The starting design, a 70-residue minibinder, sat with one strand paired along a strand of its target and its second helix resting on a neighbouring, largely hydrophobic surface. The target was leucine-rich repeat-containing protein 7 isoform X11, from Amniota. All structures and binding effects described here were computed, not measured.

Target sequence: MQCLEMTTKRKIIGRLVPCRCFRGEEEIISVLDYSHCSLQQVPKEVFNFERTLEELYLDANQIEELPKQLFNCQALRKLSIPDNDLSNLPTTIASLVNLKELDISKNGVQEFPENIKCCKCLTIIEASVNPISKLPDGFTQLLNLTQLYLNDAFLEFLPANFGRLAKLRILELRENHLKTLPNI

Starting binder sequence: MKKYEDMTIEERVKALEELAEKKGAELVADDPKGDKIDFFLSVSGGKPTAEDLEEIIDAMVALSNLKRSE

Structure prediction before any mutation:
Amino acid sequence: MQCLEMTTKRKIIGRLVPCRCFRGEEEIISVLDYSHCSLQQVPKEVFNFERTLEELYLDANQIEELPKQLFNCQALRKLSIPDNDLSNLPTTIASLVNLKELDISKNGVQEFPENIKCCKCLTIIEASVNPISKLPDGFTQLLNLTQLYLNDAFLEFLPANFGRLAKLRILELRENHLKTLPNI
Amino acid sequence: MKKYEDMTIEERVKALEELAEKKGAELVADDPKGDKIDFFLSVSGGKPTAEDLEEIIDAMVALSNLKRSE
């Protein structure tokens, strides 16, 4: 038997729930951090915490797709997957109805699904450095959005109803292809 | 009193930035290559109402979606 390979370290950041008081303490896992873990897929252990997981960090891995089981984690408030190899956001993202923060920066995502509109709690979207060429009309229904980062993408137009995002406090649209053509 | 349609793109950008500042938002609009525009919008404090922000963003959309006149 040869066990020369060290297991990849993972960070488990549990939030201690005030409900304690027992000799055998229970820890509720609400934050998982797998940043810089050379992952090619979301670890299956994540799905053992579907009821309690609120924040998931998968920063700087080589994940190509998000498995359907991830979207059973309906307590998620933050999903961070910057610097990976994603090519799409699956339509099942609509089930993350409590999601407040989404970071998909530095991926290969080409579009948001129309049903992103179901994630009505979204307040912060970091989507810079992706080949996103347009935003679906459903994007303008994210009425709680306060921060949108979409630098270094391929946007040529903004959706007609973009002004509905009247809670925006930060909007970054640098290094896109938004055309500015004087009519005079 | 110059009509908006008689403005150059630079004048329209300045008018947009002034509109945003008047409403309590910082907006930087820039055309680094002459064929596209960069936007940065930041709101300080709680000054712009939702209606003011909609006006600013509608003006951004109008500016960024203009057809080039050849």
């Amino acid at each position: 038997m040869q066990c020369l390979e060290m297991t990849t370290k993972r960070k488990i950041i549990g939030r201690l729930v005030p409900c304690r008081c027992f000799r055998g303490e229970e820890e509720i896992i609400s934050v998982l951090d797998y940043s810089h873990c050379s992952l090619q897929q979301v670890p299956k252990e994540v799905f053992n915490f579907e009821r309690t997981l609120e924040e998931l960090y998968l920063d700087a891995n080589q994940i190509e797709e998000l498995p359907k089981q991830l979207f059973n984690c309906q307590a998620l408030r933050k999903l961070s997957i910057p610097d990976n190899d994603l090519s799409n956001l699956p339509t099942t993202i609509a089930s993350l109805v409590n999601l407040k923060e989404l970071d998909i920066s530095k991926n290969g995502v080409q579009e948001f699904p129309e049903n992103i509109k179901c994630c009505k709690c979204l307040t912060i979207i970091e989507a810079s450095v992706n080949p996103i060429s347009k935003l679906p009309d459903g994007f303008t229904q994210l009425l709680n959005l306060t921060q949108l980062y979409l630098n270094d993408a391929f946007l040529e137009f903004l959706p007609a109803n973009f002004g509905r995002l009247a809670k925006l406090r930060i909007l970054e649209l640098r290094e896109n292809h938004l055309k500015t053509l004087p009519n005079i | 009193m110059k009509k908006y349609e008689d403005m150059t793109i630079e004048e329209r950008v300045k008018a947009l930035e002034e509109l945003a500042e008047k409403k309590g938002a910082e907006l930087v609009a820039d055309d680094p290559k002459g064929d596209k525009i960069d936007f940065f919008l930041s709101v300080s404090g709680g000054k712009p109402t939702a209606e003011d922000l909609e006006e600013i963003i509608d003006a951004m959309v109008a500016l960024s979606n203009l057809k080039r006149s050849e």

The first variant, V43L, changed a binder loop residue that lay against target Arg169 and shared a backbone hydrogen bond with it. Under this change, predicted binding was worse. No reliable bound arrangement emerged, so it could only be inferred that the longer leucine fitted poorly there.

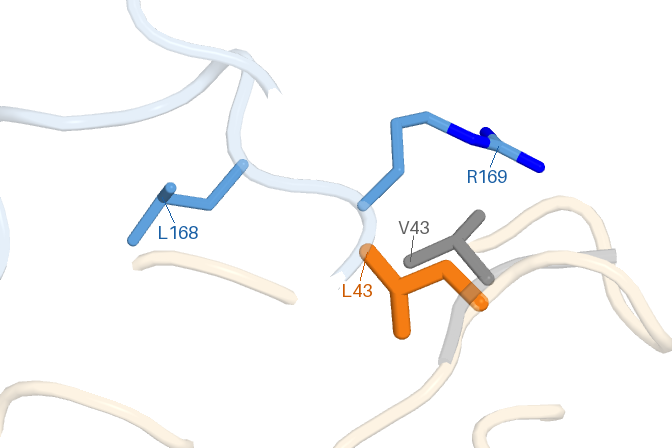
V43L beside target Leu168 and Arg169, with the old side chain gray, the new one orange and target residues blue. The close-ups each come from a single predicted structure, whose polar contacts are dashed; the text follows the consensus of the predictions, so the two can differ.

I57L altered the binder's second helix, where Ile57 touched target Phe162 and Gly163. Against the starting design, it won on predicted binding by a wide margin and became the best design so far. Leu57 met target Gly163 and Leu168, while binder Met60 gained contact with target Phe162. Moving the side-chain branch away from the backbone probably let the helix settle more snugly.

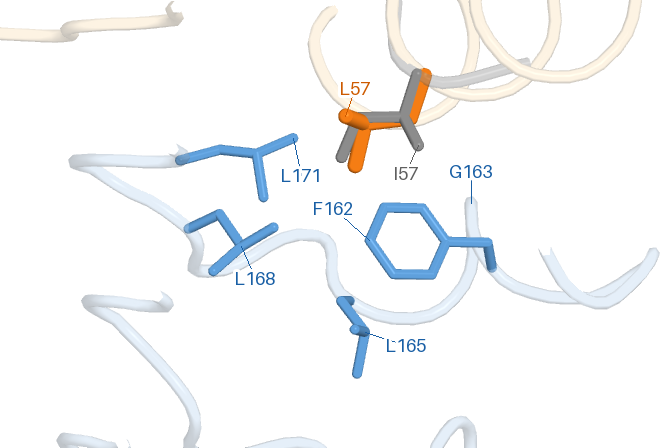
I57L among target Phe162, Gly163 and Leu168.

K47R replaced a binder loop lysine that had no lasting contact with the target. It seemed to diminish predicted affinity sharply, and the binder lacked a dependable placement. The charge was conserved, and the contacts did not explain the loss.

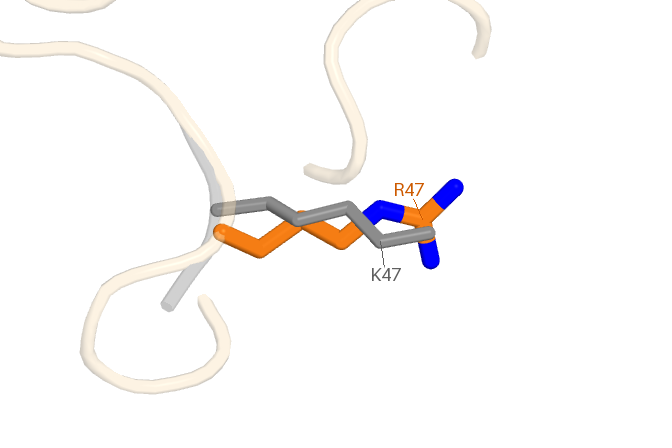
K47R overlaid on the earlier pose, with no target residue close enough to draw.

I37N and L53E came together. Binder Ile37 shared a backbone hydrogen bond with target Leu178, and binder Leu53 rested on target Ala166, Lys167 and Leu168. With this pair, the modelled design ended up binding far worse, without a well-defined position. Both changes made hydrophobic residues polar, and either could have been responsible.

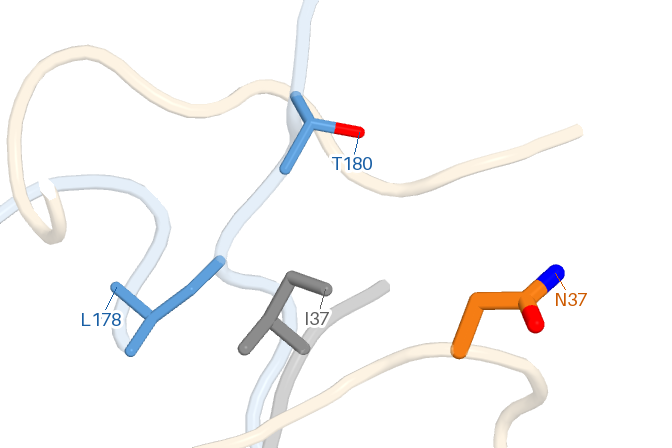
I37N overlaid on the earlier pose, near target Leu178 and Thr180.

Another variant combined I9P, where the binder's first helix touched target Thr180, with I37D, at the backbone link to target Leu178. Under these changes, computed binding was much worse, and the complex was uncertain. Proline can disturb a helix and aspartate is costly to bury, but their effects were not separated.

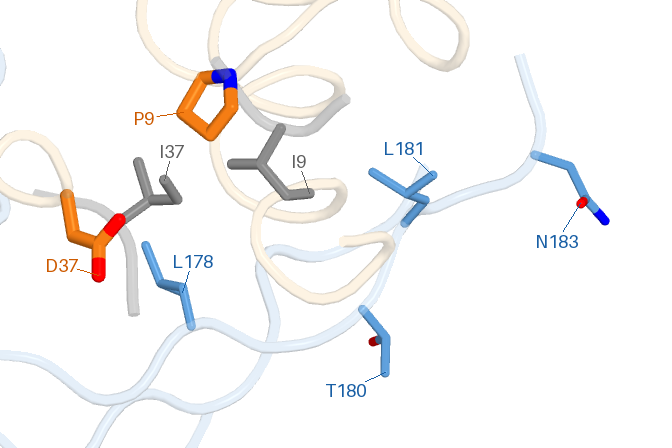
I9P and I37D near target Leu178, Thr180 and Leu181.

D35K reversed the charge of a binder loop residue that only grazed target Leu178 and Lys179. Against the best design so far, it lost heavily on predicted binding. No convincing complex formed. Repulsion from target Lys179 or an altered loop shape might have been the cause.

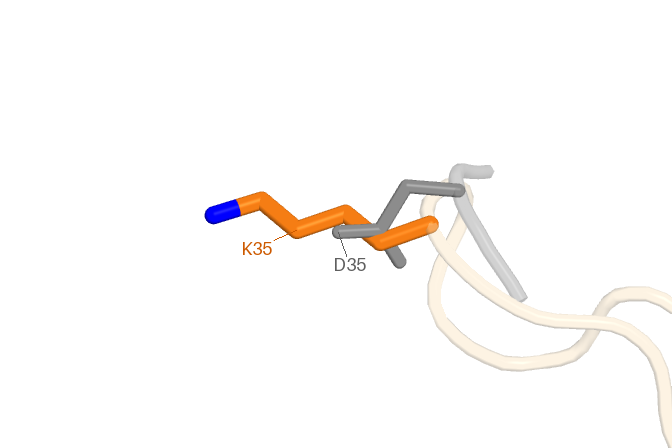
D35K, with no target residue close enough to draw.

D38T changed a binder strand residue that lay against target Arg174 and hydrogen-bonded to the backbone of target Glu175, close to that residue's negative charge. The change seemed to weaken modelled affinity greatly, leaving the placement unresolved. Aspartate's hydrogen bond and attraction to the arginine may have outweighed any repulsion.

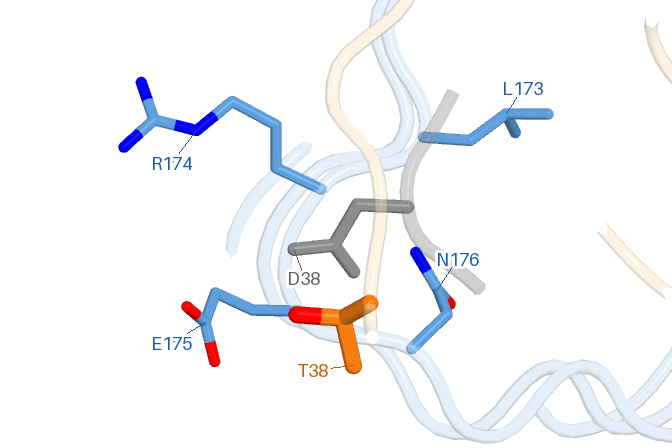
D38T beside target Arg174 and Glu175.

L41F enlarged a binder strand residue that met target Leu171 through both packing and a backbone hydrogen bond. This variant ended up binding far worse in the prediction, with no settled position. The aromatic ring was probably too bulky for the space beside the paired strands.

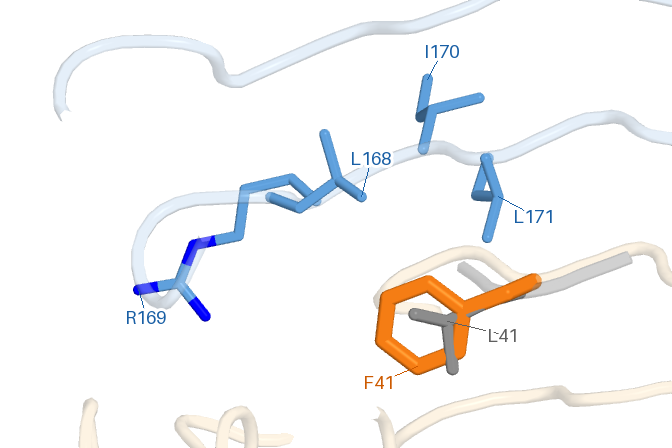
L41F near target Leu168, Ile170 and Leu171.

L41I placed an isomer of leucine at the same contact with target Leu171. Under this change, expected binding was much worse, and no trustworthy complex emerged. Since the volume was unchanged, branching next to the backbone may have spoiled the fit.

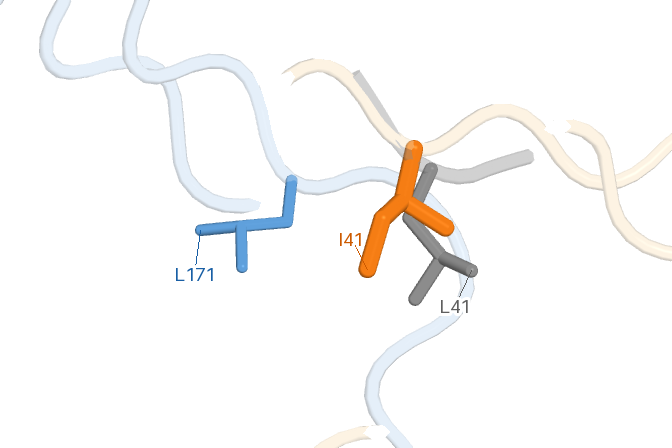
L41I beside target Leu171.

F39N replaced the binder ring that covered target Leu173 and Leu178, at a residue whose backbone also paired with Leu173. Against the best design so far, it lost badly on computed binding. The binder could not be placed reliably, plausibly because a small polar amide could not shield those leucines from water.

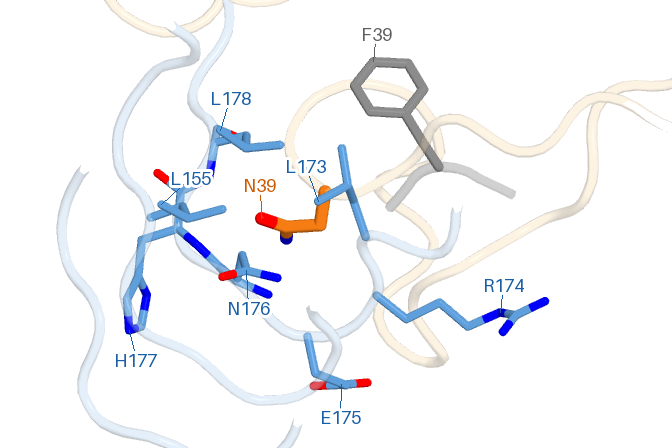
F39N overlaid on the earlier pose, near target Leu173 and Leu178.

L53A shortened the binder helix residue resting on target Ala166, Lys167 and Leu168. It seemed to cut predicted affinity severely, and the bound arrangement was uncertain. Losing this leucine was thus harmful by itself, probably because alanine left a gap beneath the helix.

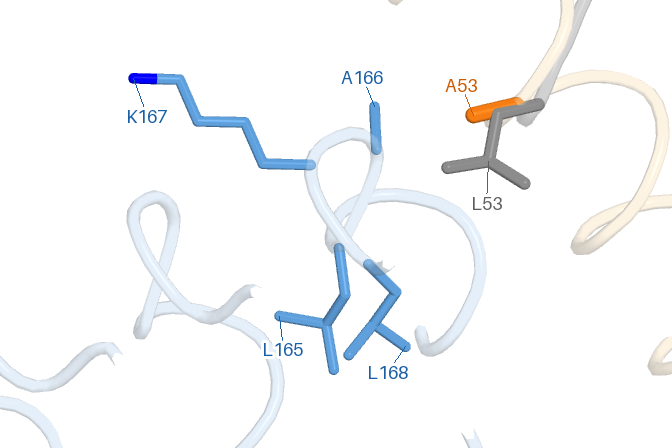
L53A beside target Ala166, Lys167 and Leu168.

V13I and A50E were made together. Binder Val13 had no persistent target contact, while binder Ala50 just brushed target Ala166. The modelled design ended up binding better, and both changes were kept. Ile13 still made no steady contact, Glu50 lay against target Ala166 and Lys167, and binder Leu57 lost its contact with target Leu168. Glutamate's reach and charge may have suited the lysine, although Ile13 could also have helped within the binder.

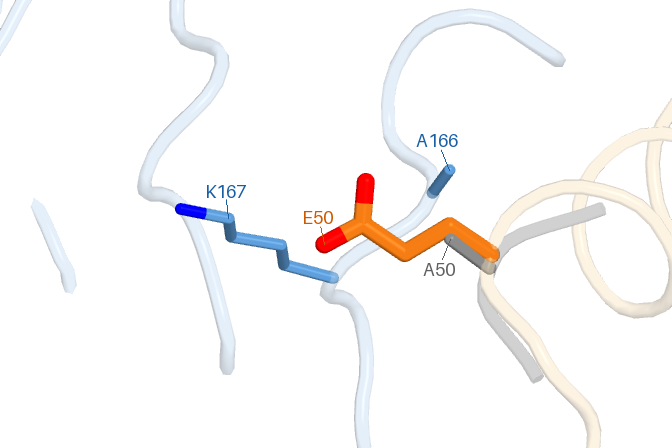
A50E beside target Ala166 and Lys167.

E50Y then replaced that glutamate where it touched target Ala166 and Lys167. Under this change, predicted binding was far worse, with no clear placement. A bulky neutral ring presumably suited this site less well than a flexible acidic chain.

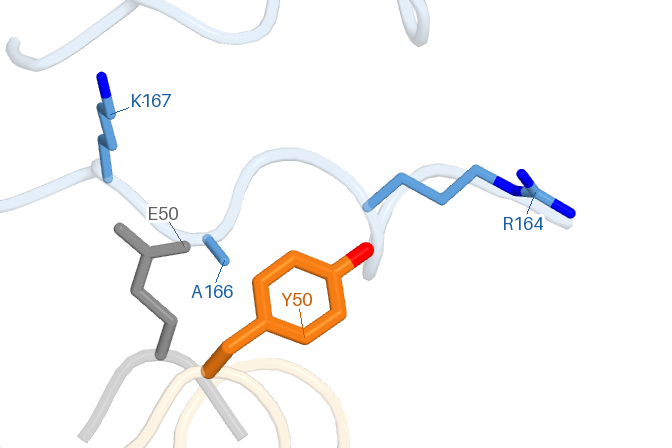
E50Y near target Arg164, Ala166 and Lys167.

V43E put a charge at the binder valine that touched target Arg169 and bonded to its backbone. Against the best design so far, it lost by a wide margin on modelled binding. Glu43 kept both interactions and added a salt bridge to Arg169, but binder Leu53 and Glu54 lost their respective contacts with target Leu168 and Gly163. The new ion pair apparently could not compensate for poorer seating of the helix.

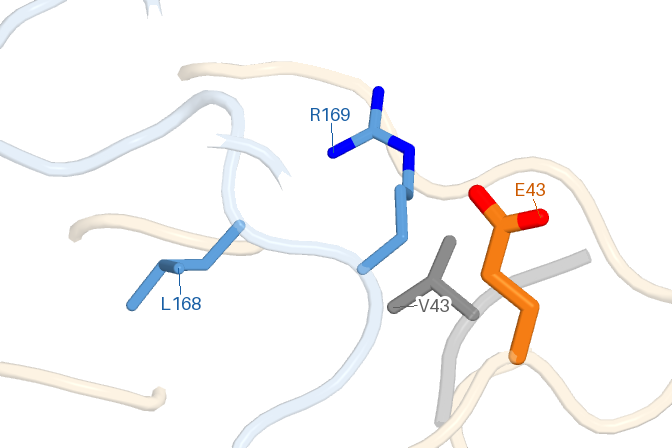
V43E beside target Leu168 and Arg169.

D38F substituted a ring for the binder aspartate that met target Arg174 and the backbone of target Glu175. It seemed to diminish computed affinity greatly, and no dependable complex emerged. As with threonine, the loss suggested a need for aspartate's charge or hydrogen-bonding geometry.

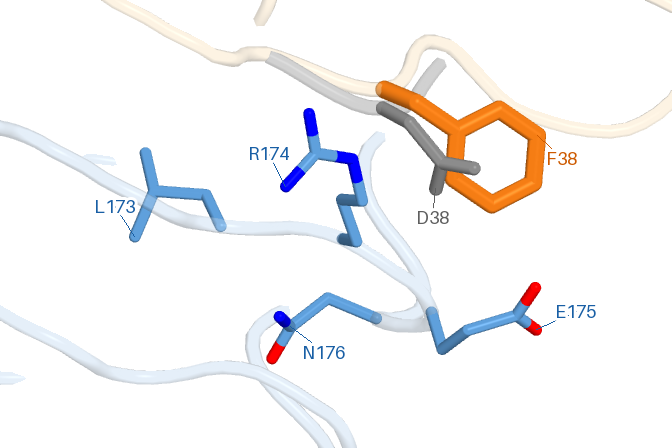
D38F beside target Arg174 and Glu175.

S64A removed a hydroxyl from the binder's second helix, where Ser64 touched target Leu178. The design ended up binding better in the prediction, and the change was carried forward. Ala64 rested on target Leu158 instead, and binder Lys36 lost a contact with target His177. Alanine favours helices and probably suited these nonpolar surroundings better.

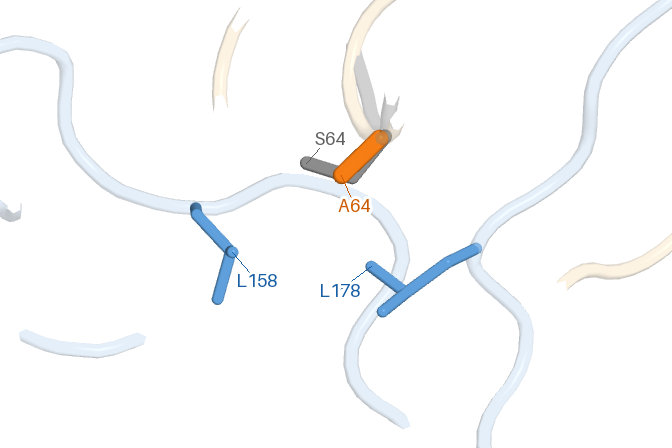
S64A near target Leu158 and Leu178.

I37V was paired with S69L. Binder Ile37 touched target Thr180 and bonded to the backbone of target Leu178, whereas binder Ser69 had no regular target partner. Under these changes, predicted binding was worse. Val37 kept both interactions, Leu69 skimmed target Leu181, and binder Leu57 regained target Leu168. These contacts did not account for the decline, and neither change could be singled out.

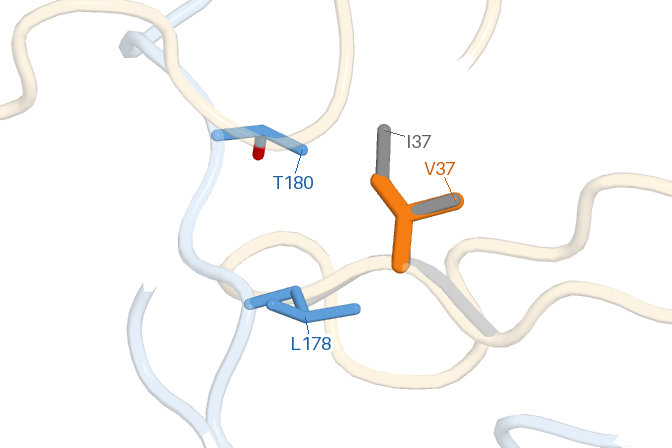
I37V beside target Leu178 and Thr180.

L41V shortened the binder strand residue that paired with and lay against target Leu171. Against the best design so far, it lost heavily on expected binding. Val41 retained both interactions, but binder Ala64 lost touch with target Leu158. Together with phenylalanine and isoleucine, valine suggested that this position depended on leucine's particular length and shape.

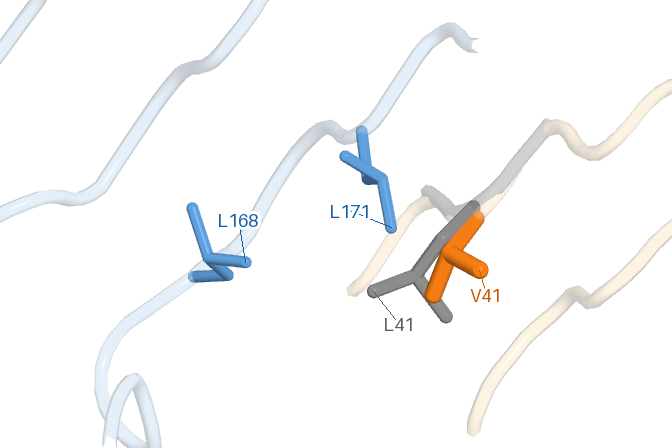
L41V near target Leu168 and Leu171.

The best design overall carried V13I, A50E, I57L and S64A. It was predicted to bind far better than the starting design, and its interface was modelled with confidence.

Final binder sequence: MKKYEDMTIEERIKALEELAEKKGAELVADDPKGDKIDFFLSVSGGKPTEEDLEEILDAMVALANLKRSE

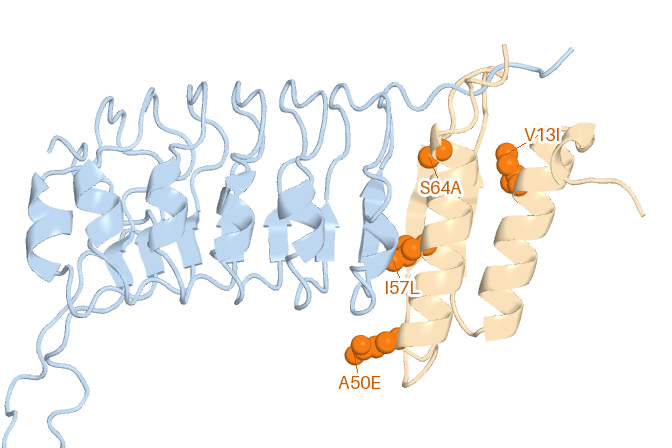
The final complex, with the target pale blue, the binder pale orange and side chains that differ from the start as orange spheres.

For this target, the predictions favoured backbone pairing from binder Asp35, Ile37, Phe39, Leu41 and Val43 to target Thr180, Leu178, Leu173, Leu171 and Arg169, respectively. Along that stretch of the binder they preferred aspartate at 35 and 38, a large hydrophobic ring at 39, leucine specifically at 41 and compact valine at 43. Isoleucine looked preferable at 37, although it was never changed alone.

On the binder's second helix, the predictions favoured leucines at 53 and 57 and a small nonpolar residue at 64, which joined Met60 and Val61 in covering the target surface around Leu158, Phe162, Gly163 and Leu168. Glutamate suited binder position 50, beside target Lys167. The changes to avoid were polar or smaller replacements at the hydrophobic contacts, aromatic rings at binder positions 38, 41 and 50, arginine at 47, and a salt bridge gained at the expense of helix packing.